# Nanobody design against a HicB-like antitoxin domain protein

The target is the HicB-like antitoxin of toxin-antitoxin system domain-containing protein.

Target sequence: MPHYLIEIFWSDEDDGYIATVPDLPGCSAWGKTQTEAAREIEPAMTAWIDACRKSGDPIPNPSTQARQAA

Starting nanobody (both chains are numbered sequentially, with no antibody scheme): QVQLQESGGGLVQAGGSLRLTCALSERNSSIQVLGWFRQPPGKEREFVASLILRGGVPHYTDSVKGRFTISRDNAENTLYLQMNSLKTEDTAVYYCAATKFFTLTKEAHVKYWGQGTQVTVSS

Modelled complex:
């Protein structure tokens, strides 16, 4: 598994936390807590990559960098 | 808004087969996964099957593996659930479901629901 940036944020619309992977377009997962969202994104990334392989598409390289520490 | 409309439910004898159809609107295509849930009498709604649209990757709950097949029309507007070797335990209202998330195994993942279609399996 390449080292992708994962972003987690609260969503009022979805009433929960969303984990997204900017370099894997459309790869996202939901959790009731931040920890749950982080747990859910791992199998979602695996499923996304597997679907990408089945489609015959190249797997994106990580290109999104973390923002500077606060 | 994505609208989902199920059809194809009915009464069938145990051991029989039935195919459910879910028509999707042509609105907003942010949907990544389609699926089927069911609500047996007196029980909570439960996951049955899902289809990741990219690559056509299916997933099934254990109790339906080998008996049910989820698939999508090449025209991309219709989801199917082929149900073979039906059991009385499969009696439920079946719901089409769609999500923008890359997981669809519980109700919290669902963004859009259909209205449901009744499947009754008699012995």
């Amino acid at each position: 598994m390449p080292h992708y940036l994962i972003e987690i944020f609260w969503s009022d619309e979805d009433d929960g936390y969303i984990a997204t992977v900017p370099d894997l377009p459309g790869c996202s997962a939901w959790g009731k807590t931040q920890t749950e969202a982080a747990r859910e994104i791992e199998p979602a990334m695996t499923a996304w990559i597997d679907a990408c392989r089945k489609s015959g598409d190249p797997i994106p390289n990580p290109s999104t960098q973390a923002r500077q520490a606060a | 808004q994505v609208q989902l409309q199920e059809s194809g439910g009915g009464l069938v004898q145990a051991g029989g087969s039935l195919r459910l159809t879910c028509a999707l609107s042509e609105r907003n295509s942010s949907i990544q996964v389609l699926g089927w849930f069911r609500q047996p009498p007196g029980k909570e709604r439960e996951f049955v099957a899902s289809l990741i649209l990219r690559g056509g990757v299916p997933h099934y709950t254990d109790s339906v593996k080998g008996r049910f097949t989820i698939s999508r029309d090449n025209a991309e507007n219709t989801l199917y659930l082929q149900m073979n070797s039906l059991k009385t335990e499969d009696t439920a209202v079946y719901y089409c479901a769609a999500t923008k998330f890359f997981t669809l195994t519980k109700e919290a993942h669902v963004k859009y629901w259909g209205q449901g279609t009744q499947v009754t399996v008699s012995s």

All structures and binding changes here are computed rather than measured, and the outcomes reflect how a predictive model scores each variant's interface.

## CDR3 and the target's strands

The first step makes F101N and K111R in the binder's CDR3. The variant scores far below the starting design, which serves as the reference until another design outranks it. In the reference, F101 lies against target D14, I18, S28, A29 and W30, while K111 forms a salt bridge with target D14. The variant cannot be placed reliably on the target. Since arginine keeps the positive charge, losing the aromatic ring is the likelier cause.

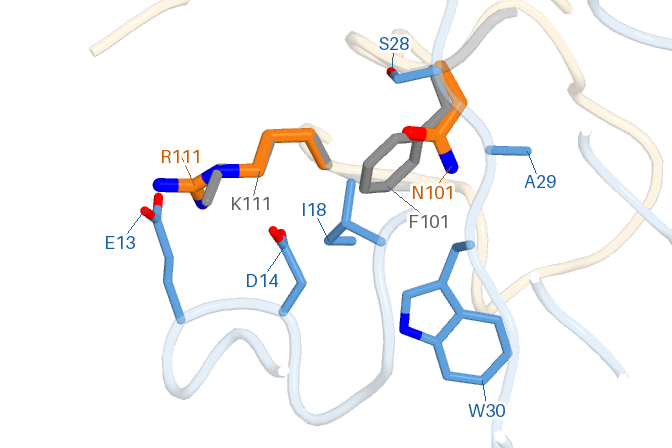
F101N and K111R overlaid on the reference pose near target D14, I18 and W30, with old side chains gray, new ones orange and target residues blue. Here and below, any dashes link polar atoms that lie close in one sampled model; the text follows the consensus of the predictions, so the two can differ.

K106Y and H109F follow, and the pair ranks lower. Binder F109 rests against target W30 and E40, which the histidine only grazed. Binder Y106, however, gives up the lysine's salt bridge to target E36 and merely brushes E40. Added aromatic contact apparently does not repay a lost charge pair on this acidic surface.

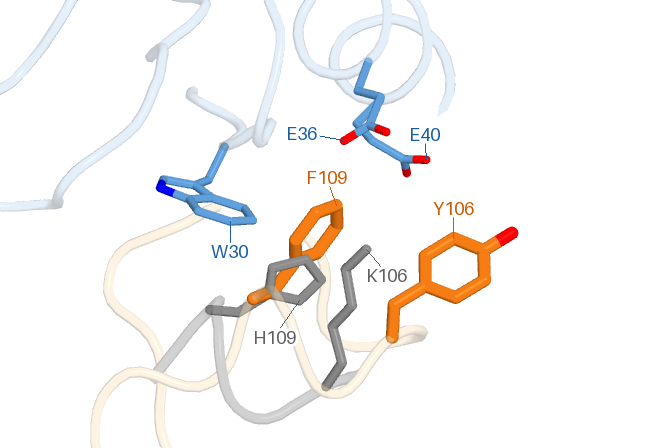
H109F and K106Y beside target W30, E36 and E40.

F101E, made alone, is strongly disfavored by the calculation. No dependable pose emerges, and this time the loss belongs to binder position 101. Glutamate would bring a negative charge to the nonpolar surface of target I18, A29 and W30, close to the acidic D14, so lost packing and repulsion may both contribute.

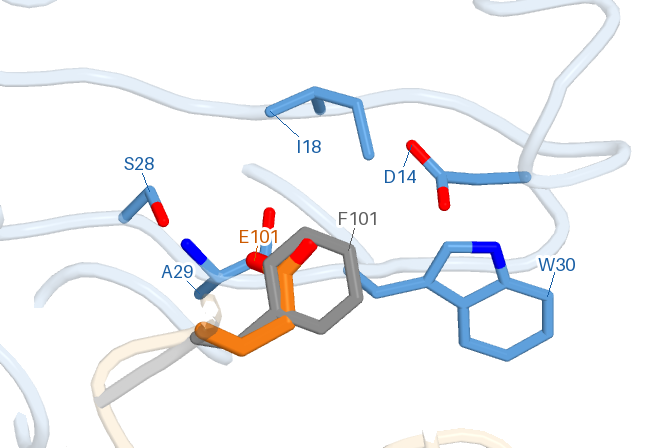
F101E overlaid on the reference pose among target D14, I18, S28, A29 and W30.

## The two loops along the target's helix

In CDR2, R54I with G55E ranks far lower. In the reference, binder R54 stretches across target W48, A51 and C52 to pair with D57, and the backbone of binder G55 hydrogen-bonds to target S55. The model finds no convincing arrangement for the variant. Removing a positive charge and adding a negative one plausibly suits this acidic neighborhood poorly.

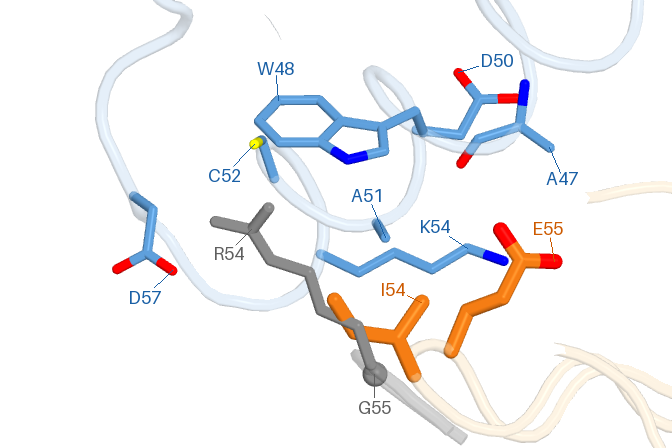
R54I and G55E near target W48, D50, A51, C52 and D57.

The next step combines F102W, A108P and H109E. It scores above the starting design and becomes the reference. Binder F102 packed against target A47 and W48 and shared a backbone hydrogen bond with S28. Tryptophan keeps these contacts, extends to target C27, A44 and A51, and hydrogen-bonds to the backbone of G26.

Binder P108 touches target W30 as alanine did, and binder E109 and K106 now lean on that ring too, although E109 sits near the like-charged target E40. Binder V57 loses contact with target A51. The broader packing may explain the gain, but no single edit can be credited.

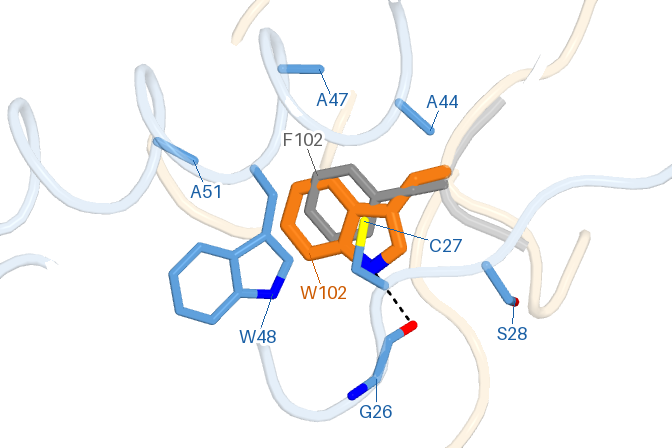
F102W among target G26, C27, S28, A44, A47, W48 and A51.

F101L with K111D is far inferior by the score, and the variant has no trustworthy pose. Leucine is hydrophobic but lacks the flat face that binder F101 presents to the target's strands. Aspartate reverses the charge of binder K111, which in this reference pairs with target E13. Either change could be responsible.

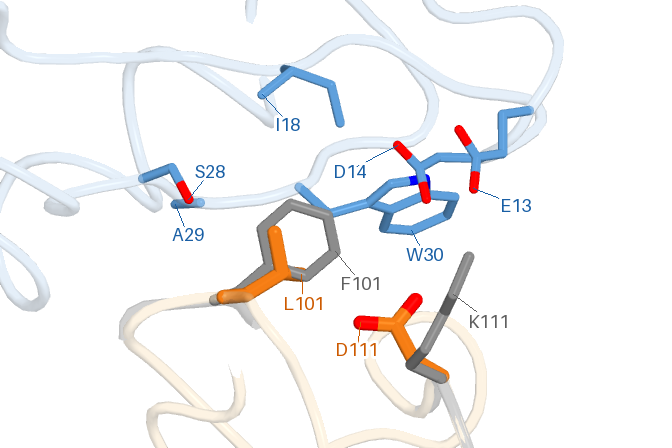
F101L and K111D overlaid on the reference pose near target E13, D14, I18 and W30.

On its own, R54I is predicted to be very harmful. Isoleucine still touches target A51 but loses C52 and the salt bridge to D57. New contacts from binder I52 to target A47 and from binder T103 to target P43 do not make up the difference. The position appears to need reach and a positive charge.

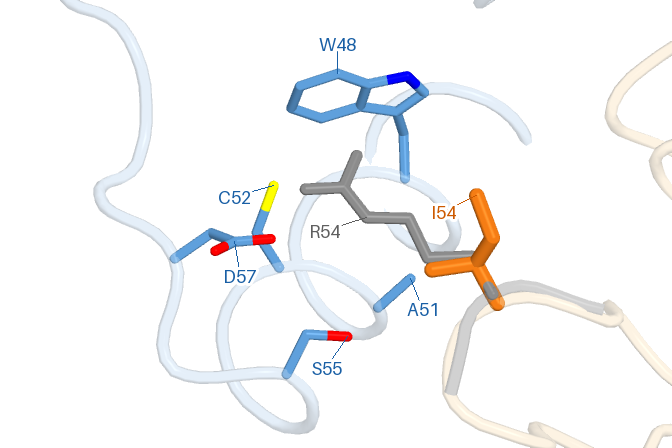
R54I near target W48, A51, C52, S55 and D57.

When N28D and L53P accompany R54I, the design scores below the reference. Binder I54 again keeps only target A51, and binder positions 28 and 53 make no lasting contact before or after. The drop is smaller than with R54I alone, for reasons the contacts do not reveal.

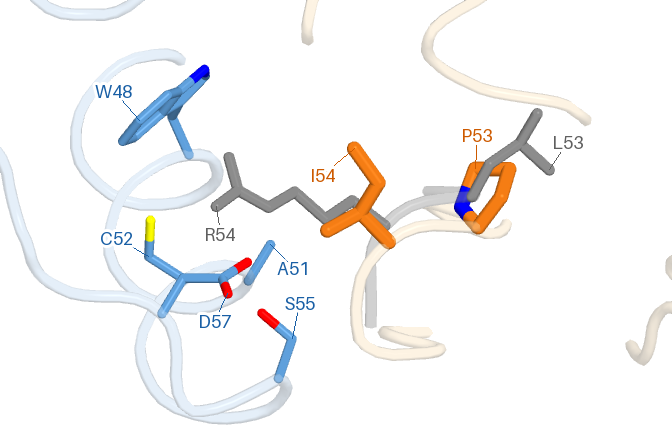
R54I and L53P near target W48, A51, C52, S55 and D57.

G56D is predicted to be harmless, ranking about level with the reference, and is not carried forward. Neither glycine nor aspartate at this binder position engages the target steadily, which probably explains why the added charge is tolerated.

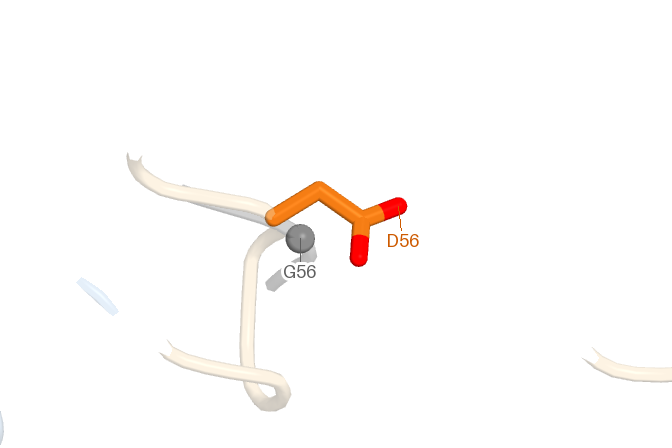
G56D, with no target residue close enough to be drawn.

F101A with P108F scores far below the reference. The model again settles on no reliable complex. Alanine removes the ring of binder F101, while phenylalanine adds bulk where binder P108 meets target W30. The effects cannot be separated, but the result matches every earlier replacement of F101.

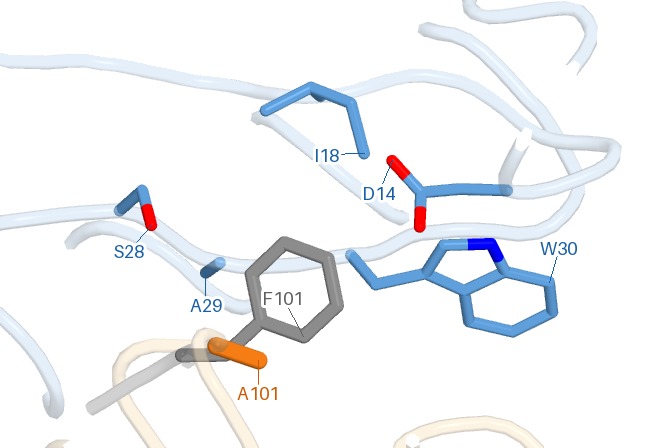
F101A overlaid on the reference pose among target D14, I18, S28, A29 and W30.

G55L and W102T together are favored by the calculation, and both enter the reference. Binder L55 lies against target A47, D50 and A51, where glycine only skimmed K54 and S55. Binder T102 gives up most of the tryptophan's packing but retains target A44 and the backbone pairing with S28, and its side chain hydrogen-bonds to the backbones of G26 and S28.

Binder Q32 in CDR1 also gains a hydrogen bond to the backbone of target G26, while binder R54 loses target C52 and binder T103 loses target A44. A small hydroxyl-bearing residue seems well suited to this exposed stretch of target backbone.

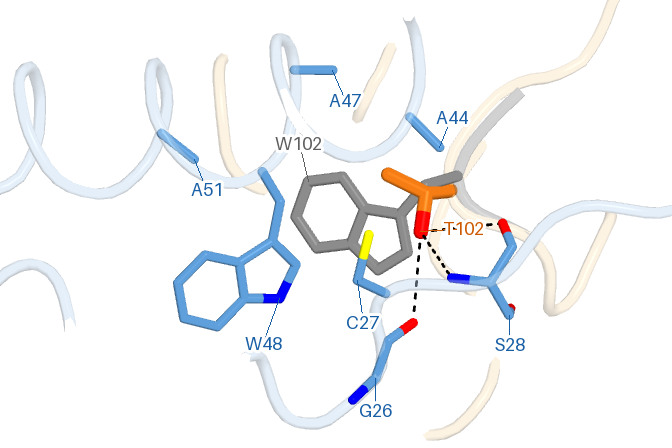
W102T among target G26, C27, S28, A44, A47, W48 and A51.

L55G then restores the glycine. It ranks higher and is adopted. The leucine's packing disappears, leaving only light contact with target A51, K54 and S55, but binder R54 now lies against target W48 and C52, and binder T102 reaches W48. The leucine may have kept its neighbors from settling. The net change over these two steps is W102T alone, so threonine outranks tryptophan in this background.

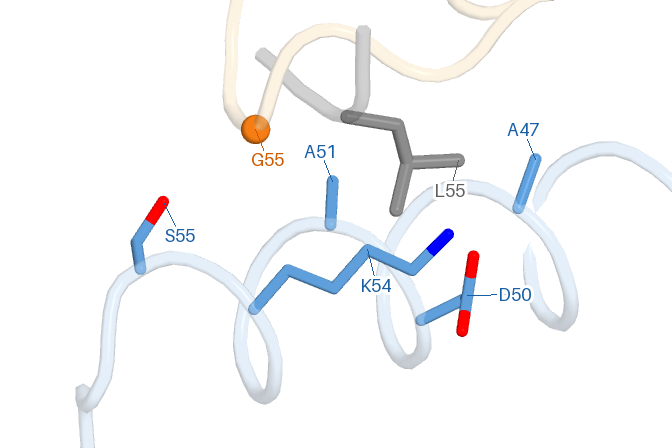
L55G beside target A47, D50, A51, K54 and S55.

## CDR2 and the end of the helix

Q32R with R54I is strongly disfavored. Binder R32 preserves the glutamine's hydrogen bond to the backbone of target G26 and adds some packing there. Binder I54 loses target W48, C52 and the salt bridge to D57, and only grazes A51 and S55. Given its earlier result alone, R54I probably accounts for much of the decline.

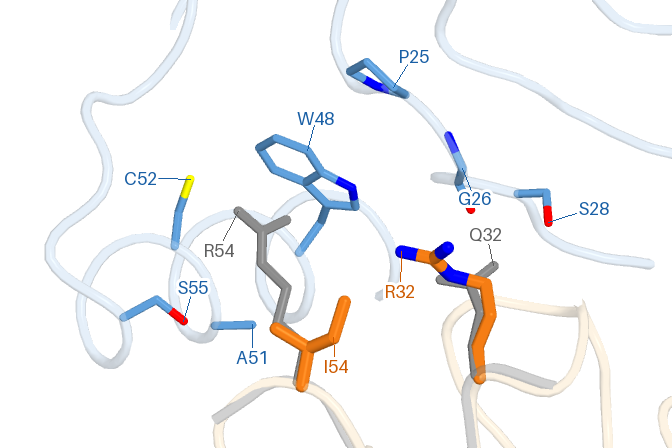
R54I and Q32R near target G26, W48, A51, C52 and S55.

R54K with V57T is superior by the score and becomes the reference. Binder K54 keeps the salt bridge to target D57 and the packing on A51 and C52, exchanging W48 for S55. Binder V57 simply rested against target K54, whereas threonine, similar in shape, hydrogen-bonds to both that lysine and target D50. Keeping the charge while adding polar contacts is a plausible explanation, though neither edit is tested alone.

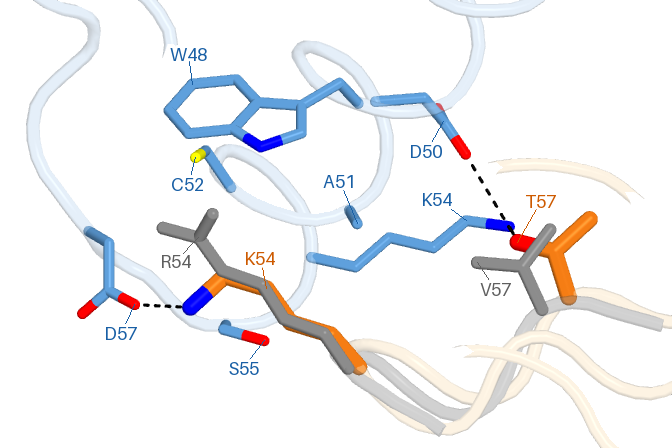
R54K and V57T near target D50, A51, C52, K54, S55 and D57.

The binder edits K54Y and K111W rank far lower. Y54 covers target W48, A51 and C52, but offers D57 a hydrogen bond in place of a salt bridge. W111 loses the pairing with target E13 and finds no steady partner, and binder K106 parts from target E36. The aromatic packing seems a poor substitute for these charge pairs.

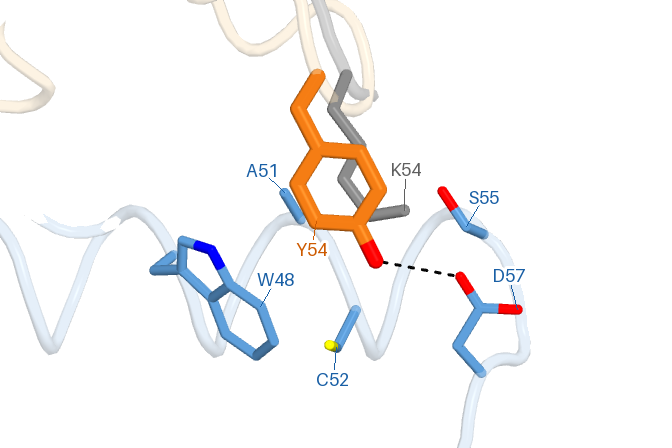
K54Y near target W48, A51, C52, S55 and D57.

K54R, T102F and P108A, all returns to starting residues, are together predicted to be harmful. Binder R54 still pairs with target D57, and binder A108 still touches target W30, though binder K106 no longer does. Binder F102 packs against target A47, W48 and A51, but cannot make threonine's side-chain hydrogen bonds to G26 and S28. Binder Q32 also loses its bond to target G26. These polar losses may outweigh the added packing, including that of binder T103 on target A44.

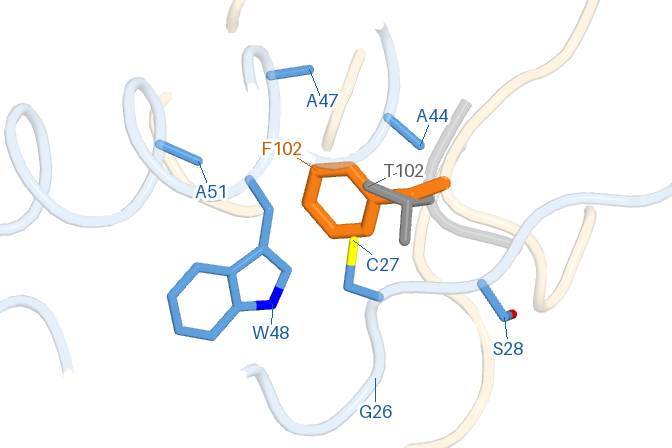
T102F among target G26, C27, S28, A44, A47, W48 and A51.

Combining K54R and T102F with G55I scores far below the reference. The hydrogen bonds from the side chains at binder positions 102 and 32 vanish again. Binder I55 touches target A51, and binder R54 now packs on target W48 and A51 without its salt bridge to D57. As with leucine, bulk at binder position 55 may displace its neighbor.

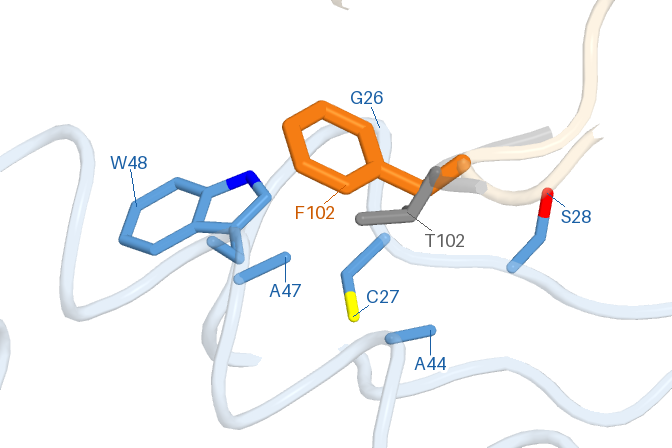
T102F among target G26, C27, S28, A44, A47 and W48.

G55N with T57S is inferior by the score. Binder N55 gains packing on target A51 and K54, but binder S57 holds neither of threonine's hydrogen bonds to target D50 and K54. Binder K54 also loses target S55, and binder F101 loses target D14. Serine may be too mobile to hold its hydroxyl in place, or asparagine may shift the loop.

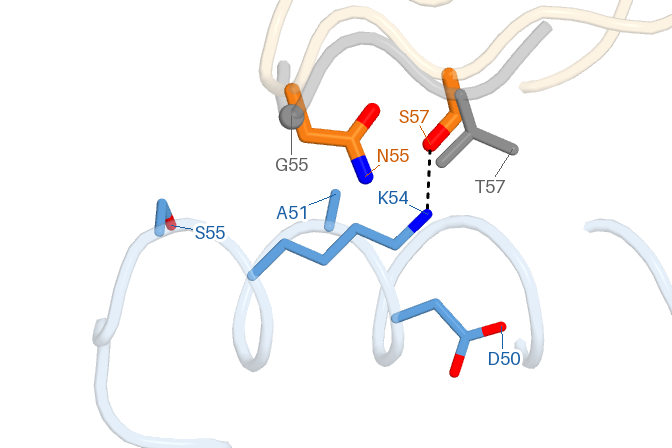
G55N and T57S beside target D50, A51, K54 and S55.

## What the target wants from a binder

The best design is the reference established by R54K and V57T. It also carries F102T, A108P and H109E, ranks far above the start, and has a confidently predicted interface.

Final sequence: QVQLQESGGGLVQAGGSLRLTCALSERNSSIQVLGWFRQPPGKEREFVASLILKGGTPHYTDSVKGRFTISRDNAENTLYLQMNSLKTEDTAVYYCAATKFTTLTKEPEVKYWGQGTQVTVSS

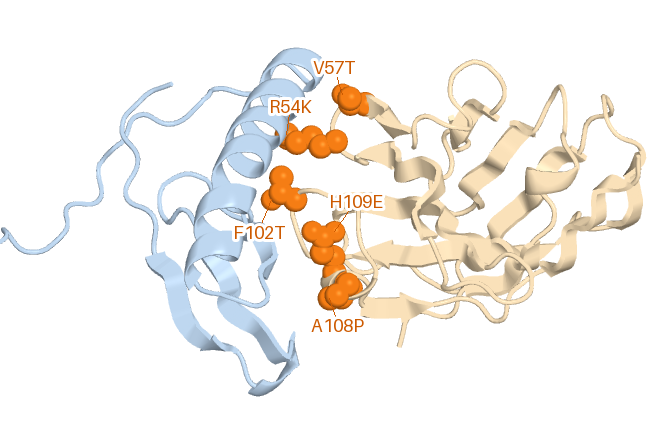
The final complex, with the target pale blue, the binder pale orange and side chains that differ from the start as orange spheres.

In CDR3, the predictions favor phenylalanine at binder position 101, against the strand surface around target I18, A29 and W30. Every variant replacing it loses a reliable pose, although only glutamate is tested alone. At binder position 102 they favor threonine, which hydrogen-bonds to the backbone of target G26 and S28, supported by binder Q32 at G26. Binder P108 rests on target W30, but its own contribution is unresolved, as is that of binder E109 beside the like-charged target E40.

In CDR2, they favor a long, positive side chain at binder position 54 to reach target D57, glycine at 55, and threonine at 57 to meet target D50 and K54. Binder position 56 tolerates aspartate.

Around these contacts, the favored design meets acidic residues with lysines: binder K100 pairs with target D14, K106 with target E36 and E40, and K111 with target E13. The predictions argue against replacing F101, exchanging salt bridges for hydrophobic or aromatic bulk, and crowding binder position 55.